User: A tryptophan on a helix marks one end of a site on a Cytophagales thioesterase, and the site runs from there across several strands. I have a 90-residue minibinder for this target.

Target sequence: MQPTPPTASAFRFTRPVTVVESHIDALNHVNNVQYVQWIQDIAGWHWLTAYPVGEREQYIWVVMEHHVRYHKPALLGDELLLTTWVGEMKGATSQRFTRIERVADGALLCEAETKWVMLDPQTQRPKRIEQSVVERMQGPVE

Starting binder: RRPRFDPDAFSEDDDNLPEEQLEAAASDDTDDLEESAARIRYLNQWVQRKLRRISPKDSAARLAVLREYRRLGDRAFDRHEELLDEAAAQ

Predicted structure:
């Protein structure tokens, strides 16, 4: 997985997260599964910000795969910055990138590439991503 | 009377995003889902512009920006989530 490829997307979506006790495992680090939850959470927020509910009911997204690289552990009380953006959107699939950084020292804690597949809600088969969706997800944020 | 949020009222100079628009975007006073989403997009644009201008090594400045982003955004994010839940319940 490339660390951070040049992307066609100008629309990056960012949210802060505070590490709380429910995130922590028996080794006093954030559970590795929790990072995947955050990766999916930020993707959902990005989508819902670009496509409010009235239009999103025409679309279902499922994850086909996550490629996750863990660099450094997050600890209780850490302030994190989650950032996500889409890459290539082709056919029924969308490439998505996520970075999770600790604010206090700028450390990259986790990075991921996720392949999402759009399904038709009625047939549940892969559905071609419409150009209007591509434009909104990659559109001019600035 | 407080100015209403206008997603088209922005400056091409990203150093001078209007303060009144930032505070309007941070408000939880909309019942319109699309406007709520636009406010979140505006806040997200603001935070990314601020962070681009700060050295990654300047932890204190970056943390200050993110604390302000949470202050501005927490109510707006909560409101958006409420509106999404209401829309889903219909």
């Amino acid at each position: 997985m490339q660390p951070t490829p040049p992307t066609a997307s100008a629309f990056r979506f960012t949210r802060p997260v505070t590490v709380v006790e429910s995130h922590i495992d028996a080794l006093n680090h954030v559970n590795n599964v929790q990072y995947v939850q955050w990766i999916q959470d930020i993707a959902g927020w990005h989508w819902l910000t670009a496509y409010p509910v009235g239009e999103r009911e025409q679309y279902i997204w499922v994850v086909m795969e996550h490629h996750v690289r863990y660099h450094k552990p997050a600890l209780l009380g850490d302030e994190l910055l989650l950032t996500t953006w889409v890459g290539e959107m082709k056919g029924a699939t969308s490439q998505r990138f996520t970075r999770i950084e600790r604010v206090a020292d700028g450390a990259l804690l986790c990075e991921a590439e996720t392949k999402w597949v759009m399904l038709d809600p009625q047939t549940q088969r892969p559905k071609r991503i419409e150009q209007s969706v591509v434009e909104r997800m990659q559109g001019p944020v600035e | 009377r407080r100015p209403r949020f206008d997603p088209d009222a922005f400056s091409e100079d990203d150093d001078n995003l209007p303060e009144e628009q930032l505070e309007a975007a941070a408000s939880d006073d909309t019942d319109d889902l699309e406007e709520s989403a636009a406010r979140i997009r505006y806040l997200n644009q603001w935070v990314q512009r601020k962070l681009r201008r700060i050295s990654p090594k300047d932890s204190a400045a970056r943390l200050a920006v993110l604390r302000e982003y949470r202050r501005l955004g927490d109510r707006a994010f909560d409101r958006h989530e409420e509106l999404l839940d209401e829309a889903a319940a219909q």

How do the two fit together?

Reply: The structures and binding effects here are computed rather than measured, so they may be mistaken. The binder's third helix lies along target R12 to T14 and reaches T49 and P52. Its fourth runs from target A104 past E79 and P16 to the tryptophan, W45. Each variant is compared with the parent sequence, meaning the best design so far.

User: What does N44L do in the third helix?

Reply: Binder N44 hydrogen-bonds to the backbone of target R12 and T14 and rests against F13. With leucine, predicted affinity falls sharply. No reliable bound arrangement emerges. Leucine is similar in size but has no amide, so it probably leaves those backbone groups without a partner.

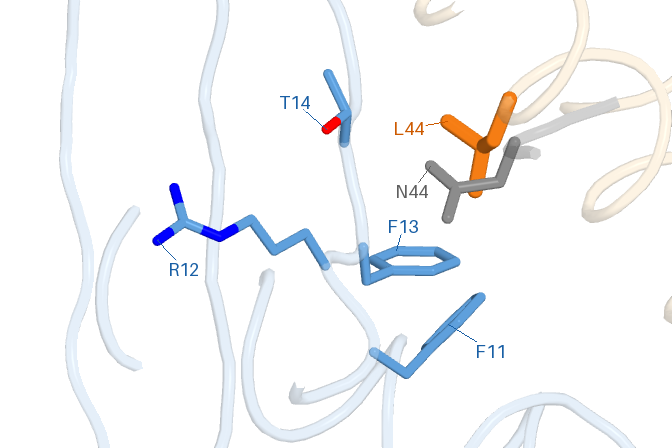
N44L beside target F11 to T14, with the old side chain gray, the new one orange and target residues blue. Only one of the repeated predictions is pictured each time, with dashes for its possible hydrogen bonds; the discussion ignores those that don't recur across predictions.

User: And N44I?

Reply: This replaces the same link to the target's R12 and T14 backbone, and it is predicted to weaken binding greatly. The binder's placement is again uncertain, suggesting that a differently branched hydrocarbon is no substitute for hydrogen bonds either.

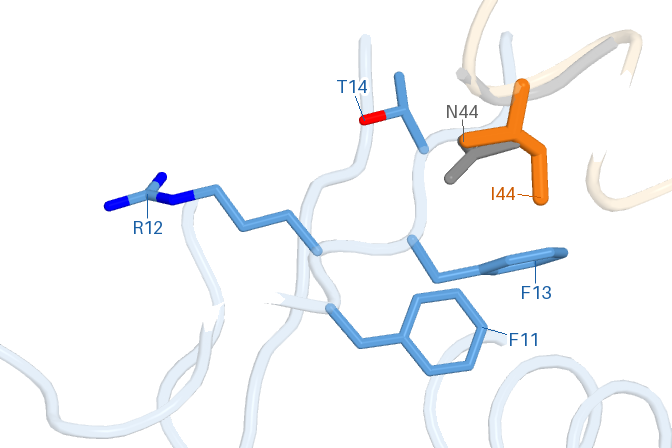
N44I overlaid on the parent pose, near target F11 to T14.

User: What about L63W, in the fourth helix?

Reply: Binder L63 sits against target E79 and V103. Predicted affinity falls with this edit. The tryptophan touches target L81, E101, R102, V103 and G106, but the binder shifts. Its Y69 reaches target T14 and its E81 pairs with target R15, while its I40 and S59 let go of target T49 and A104. Making room for the ring may cost more than the new contacts return.

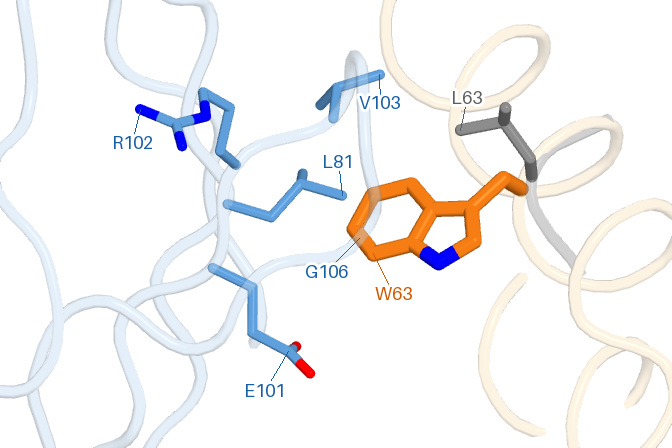
L63W in the variant's pose, with target L81, E101, R102, V103 and G106.

User: How does N44D fare?

Reply: The binder's asparagine can both donate and accept hydrogen bonds along target R12 and T14. Aspartate is predicted to weaken binding severely, and the complex cannot be modelled with confidence. It keeps the shape but loses the donor and adds a charge, probably a poor match for backbone carbonyls.

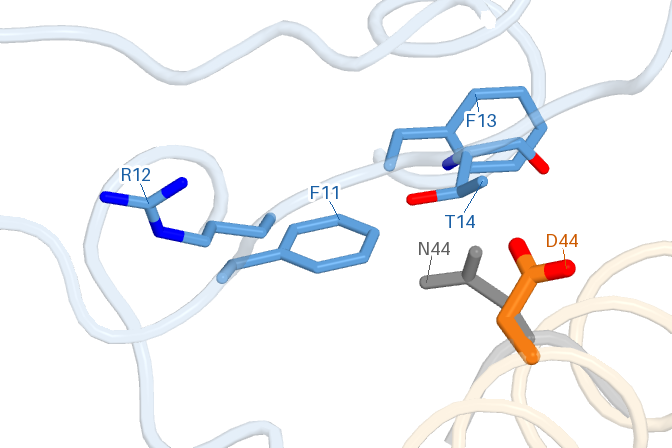
N44D overlaid on the parent pose, alongside target F11 to T14.

User: One helical turn along, what happens with Q48F?

Reply: Binder Q48 leans on target R12 and hydrogen-bonds to its backbone. Predicted affinity falls a long way. There is no trustworthy structure to inspect, but a phenyl ring cannot make that bond and may be too bulky here.

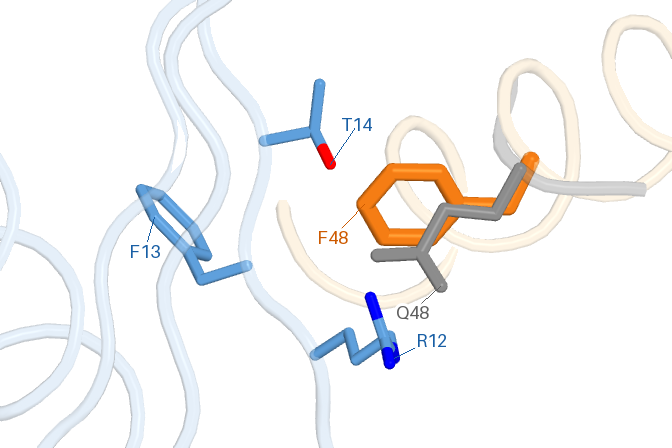
Q48F overlaid on the parent pose, with target R12, F13 and T14.

User: And R62F?

Reply: Binder R62, in the fourth helix, only grazes target L81 and V103. The edit is predicted to weaken binding greatly, leaving the docking unresolved. Such faint contacts do not explain so large an effect.

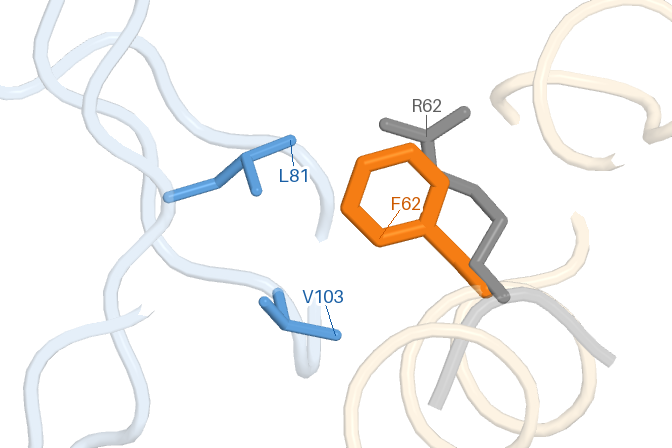
R62F overlaid on the parent pose, near target L81 and V103.

User: What does I40Y do?

Reply: Binder I40, in the third helix, nestles against target F13 and T49. Tyrosine brings a steep fall in predicted affinity. No dependable pose results, perhaps because a long ring with a polar tip cannot fit where the compact isoleucine does.

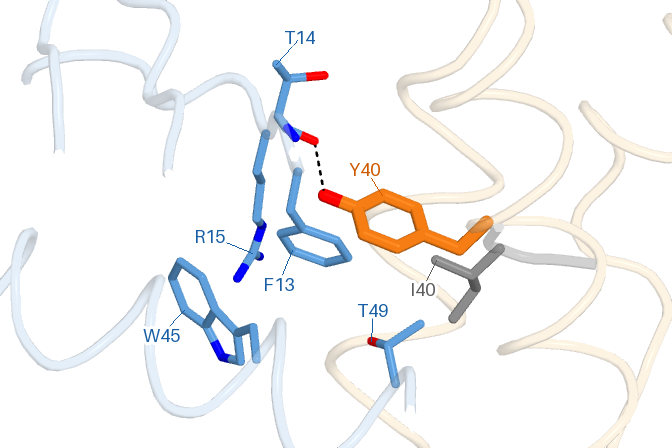
I40Y among target F13, T14, R15, W45 and T49.

User: How about S59R?

Reply: Binder S59, early in the fourth helix, touches target A104 and hydrogen-bonds to its backbone. Predicted affinity rises sharply, and this variant becomes the parent sequence.

Arginine still touches A104, without the hydrogen bond. Elsewhere, binder E34 gains a salt bridge to target R136, and binder N44 and L51 settle against target T14 and V103. Binder L33 and R41 lose hold of target V53 and T49. The benefit may come from this wider adjustment, since the local contact does not account for it.

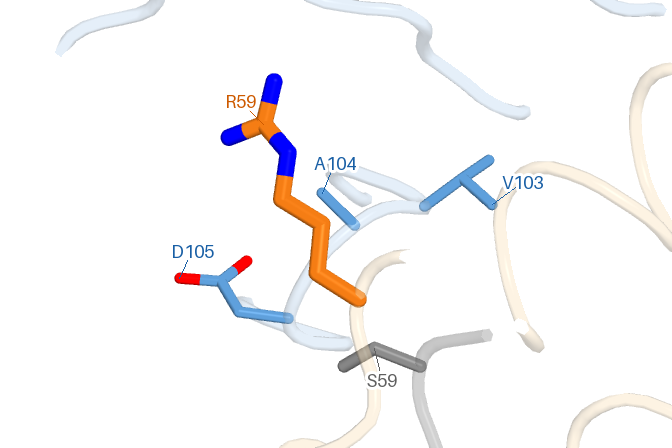
S59R beside target V103, A104 and D105.

User: With that carried forward, what does R62E do?

Reply: Binder R62 now lies against target V103 and hydrogen-bonds to its backbone. Glutamate is predicted to weaken binding drastically, with no clear placement for the binder. It cannot donate that bond, and its charge may be unwelcome near target D105.

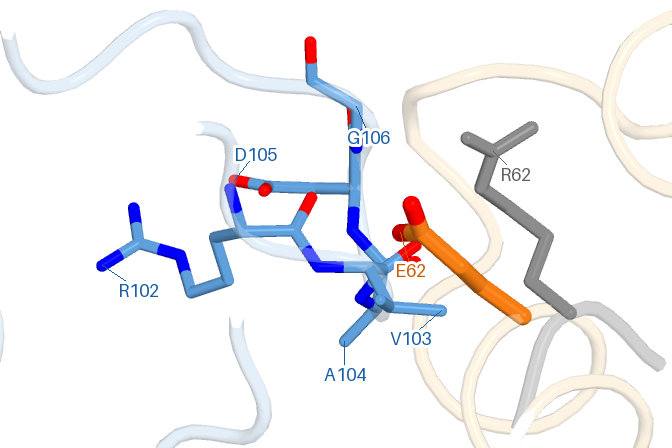
R62E overlaid on the parent pose, with target R102 to G106.

User: What about D74F?

Reply: Binder D74, in the fourth helix, forms a salt bridge with target R15. Predicted affinity falls heavily. The modelled complex is too uncertain to show new contacts, but loss of the charge pair is a plausible cause.

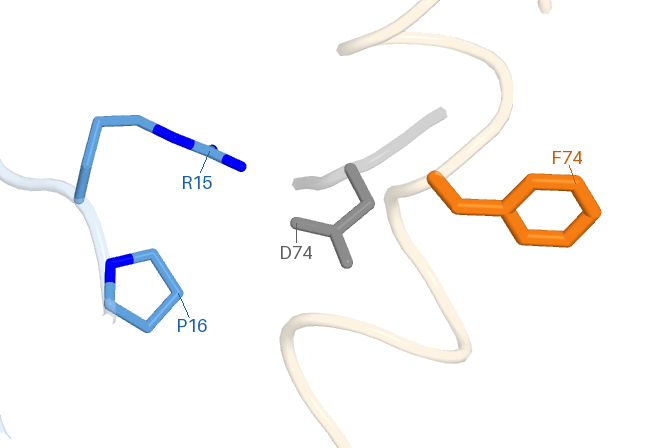
D74F overlaid on the parent pose, near target R15 and P16.

User: And P56K, in the loop between the two helices?

Reply: Binder P56 touches target D105. Predicted affinity is essentially unchanged, so the parent sequence keeps proline. Lysine contacts target D105 and G106 but forms no salt bridge, which may be why the added charge brings no clear benefit.

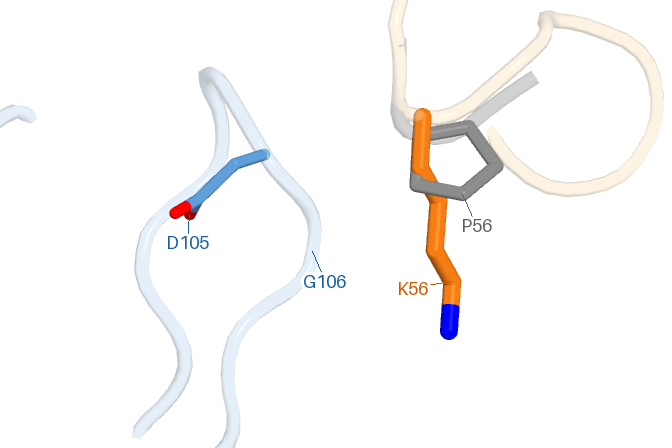
P56K next to target D105 and G106.

User: What happens with G73M?

Reply: Binder G73, in the fourth helix, hydrogen-bonds through its backbone to target R15. Methionine is predicted to strengthen binding, and it joins S59R in the parent sequence. The new side chain lies against R15, while binder N44 gains contact with target F13 and hydrogen bonds to both the backbone and side chain of T14. Methionine probably fills space that glycine leaves open, and it generally suits a helix better.

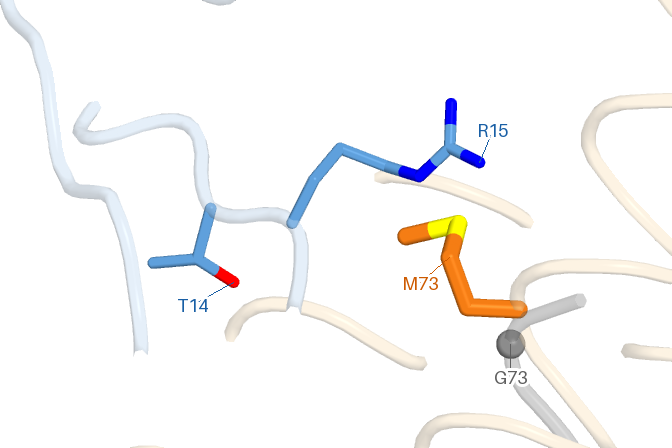
G73M beside target T14 and R15.

User: How does F77L compare?

Reply: Binder F77, a turn further along, fits against target R15, W45 and L48. With leucine there is a large fall in predicted affinity. It keeps R15 and W45 but no longer reaches L48, and binder R62, L66 and M73 lose their packing against target V103, P16 and R15, respectively. The broad ring seems to help seat the whole helix.

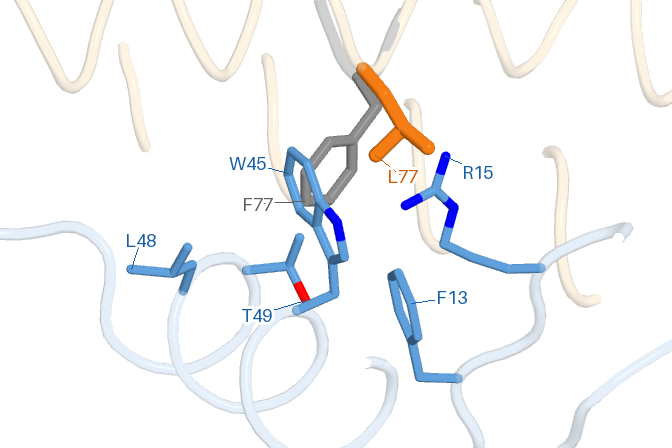
F77L among target F13, R15, W45, L48 and T49.

User: What does R62E do now that M73 is present?

Reply: In this parent sequence, binder R62 still touches target V103 and bonds to its backbone. The edit is again predicted to weaken binding greatly. Glutamate finds no lasting partner on the target. Binder L33 slips from target P52 to V53, binder N44 trades the target's T14 side chain for the R12 backbone, and the salt bridge to target R136 disappears. Binder R59 picks up the V103 backbone, apparently without making up for the lost arginine.

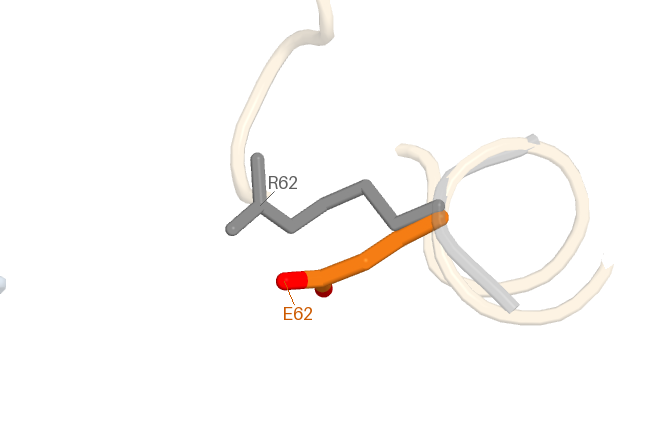
R62E in the variant's pose, with no target residue drawn.

User: And R62K, which keeps the charge?

Reply: The same arginine, bonded to the target's V103 backbone, is replaced. Predicted affinity falls, though less than with glutamate. Lysine touches V103 without the hydrogen bond. Binder L33, N44 and R59 gain contacts with target V53, R12 and A104, while binder L51 and Y69 lose target V103 and L81. Taken with the phenylalanine and glutamate variants, this suggests that positive charge helps and that arginine's reach and donor groups add something more.

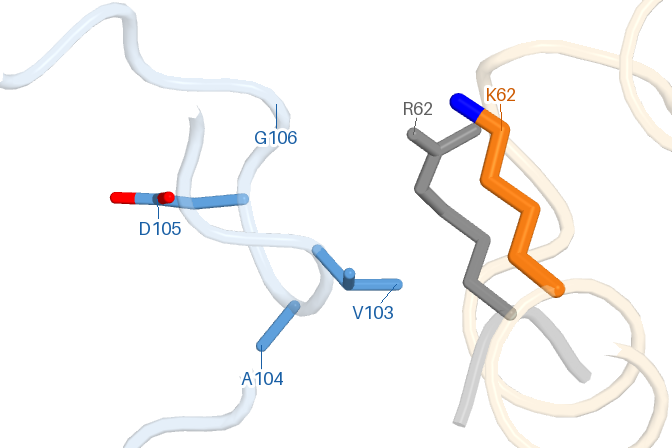
R62K beside target V103, A104, D105 and G106.

User: What about N44Q?

Reply: Binder N44 now rests on target F13 and bonds to both the backbone and side chain of T14. Glutamine is predicted to weaken binding. It keeps F13 and the backbone bond but misses the T14 side chain. Binder Q48 loses target R12 and T14, and binder L51 loses target V103, although binder L63 gains V103 and binder R67 pairs with target E79. The amide probably preserves part of what leucine, isoleucine and aspartate cannot, while the extra length disturbs its neighbours.

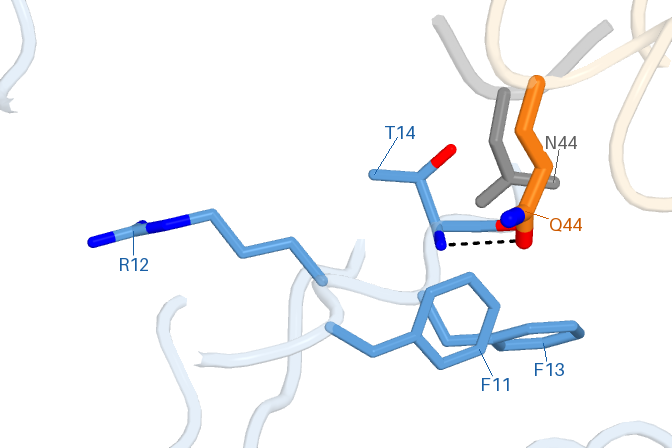
N44Q alongside target F11 to T14.

User: Which design comes out best overall?

Reply: It is S59R+G73M, with a confidently modelled interface and predicted affinity far above that of the starting binder.

Final binder: RRPRFDPDAFSEDDDNLPEEQLEAAASDDTDDLEESAARIRYLNQWVQRKLRRISPKDRAARLAVLREYRRLMDRAFDRHEELLDEAAAQ

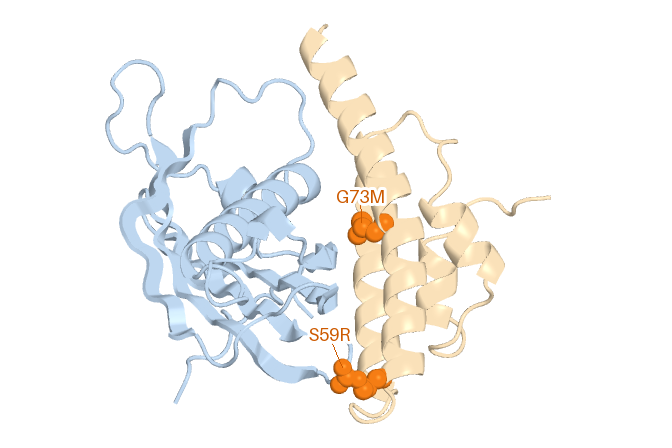
The whole final complex, with the target pale blue, the binder pale orange and the side chains of S59R+G73M as orange spheres.

User: So what does this target want from a binder?

Reply: The predictions favor hydrogen-bonding partners along target R12 to T14: a short amide at binder position 44 and glutamine at 48. Around target R15, W45 and L48, they favor methionine at binder position 73, aspartate at 74 and a broad aromatic ring at 77. At the target's V103 and A104 loop, they favor arginine at binder positions 59 and 62. Binder L66, Y69 and R70 cover the strands around target P16, though no variant tests them.

The changes to avoid, on these predictions, are hydrophobic replacements for the binder's polar contacts at 44, 48 and 74, an acid or a longer amide at 44, and bulky rings in place of the compact aliphatic side chains at 40 and 63. Shrinking F77 to leucine is also disfavored, as is replacing R62, even with lysine.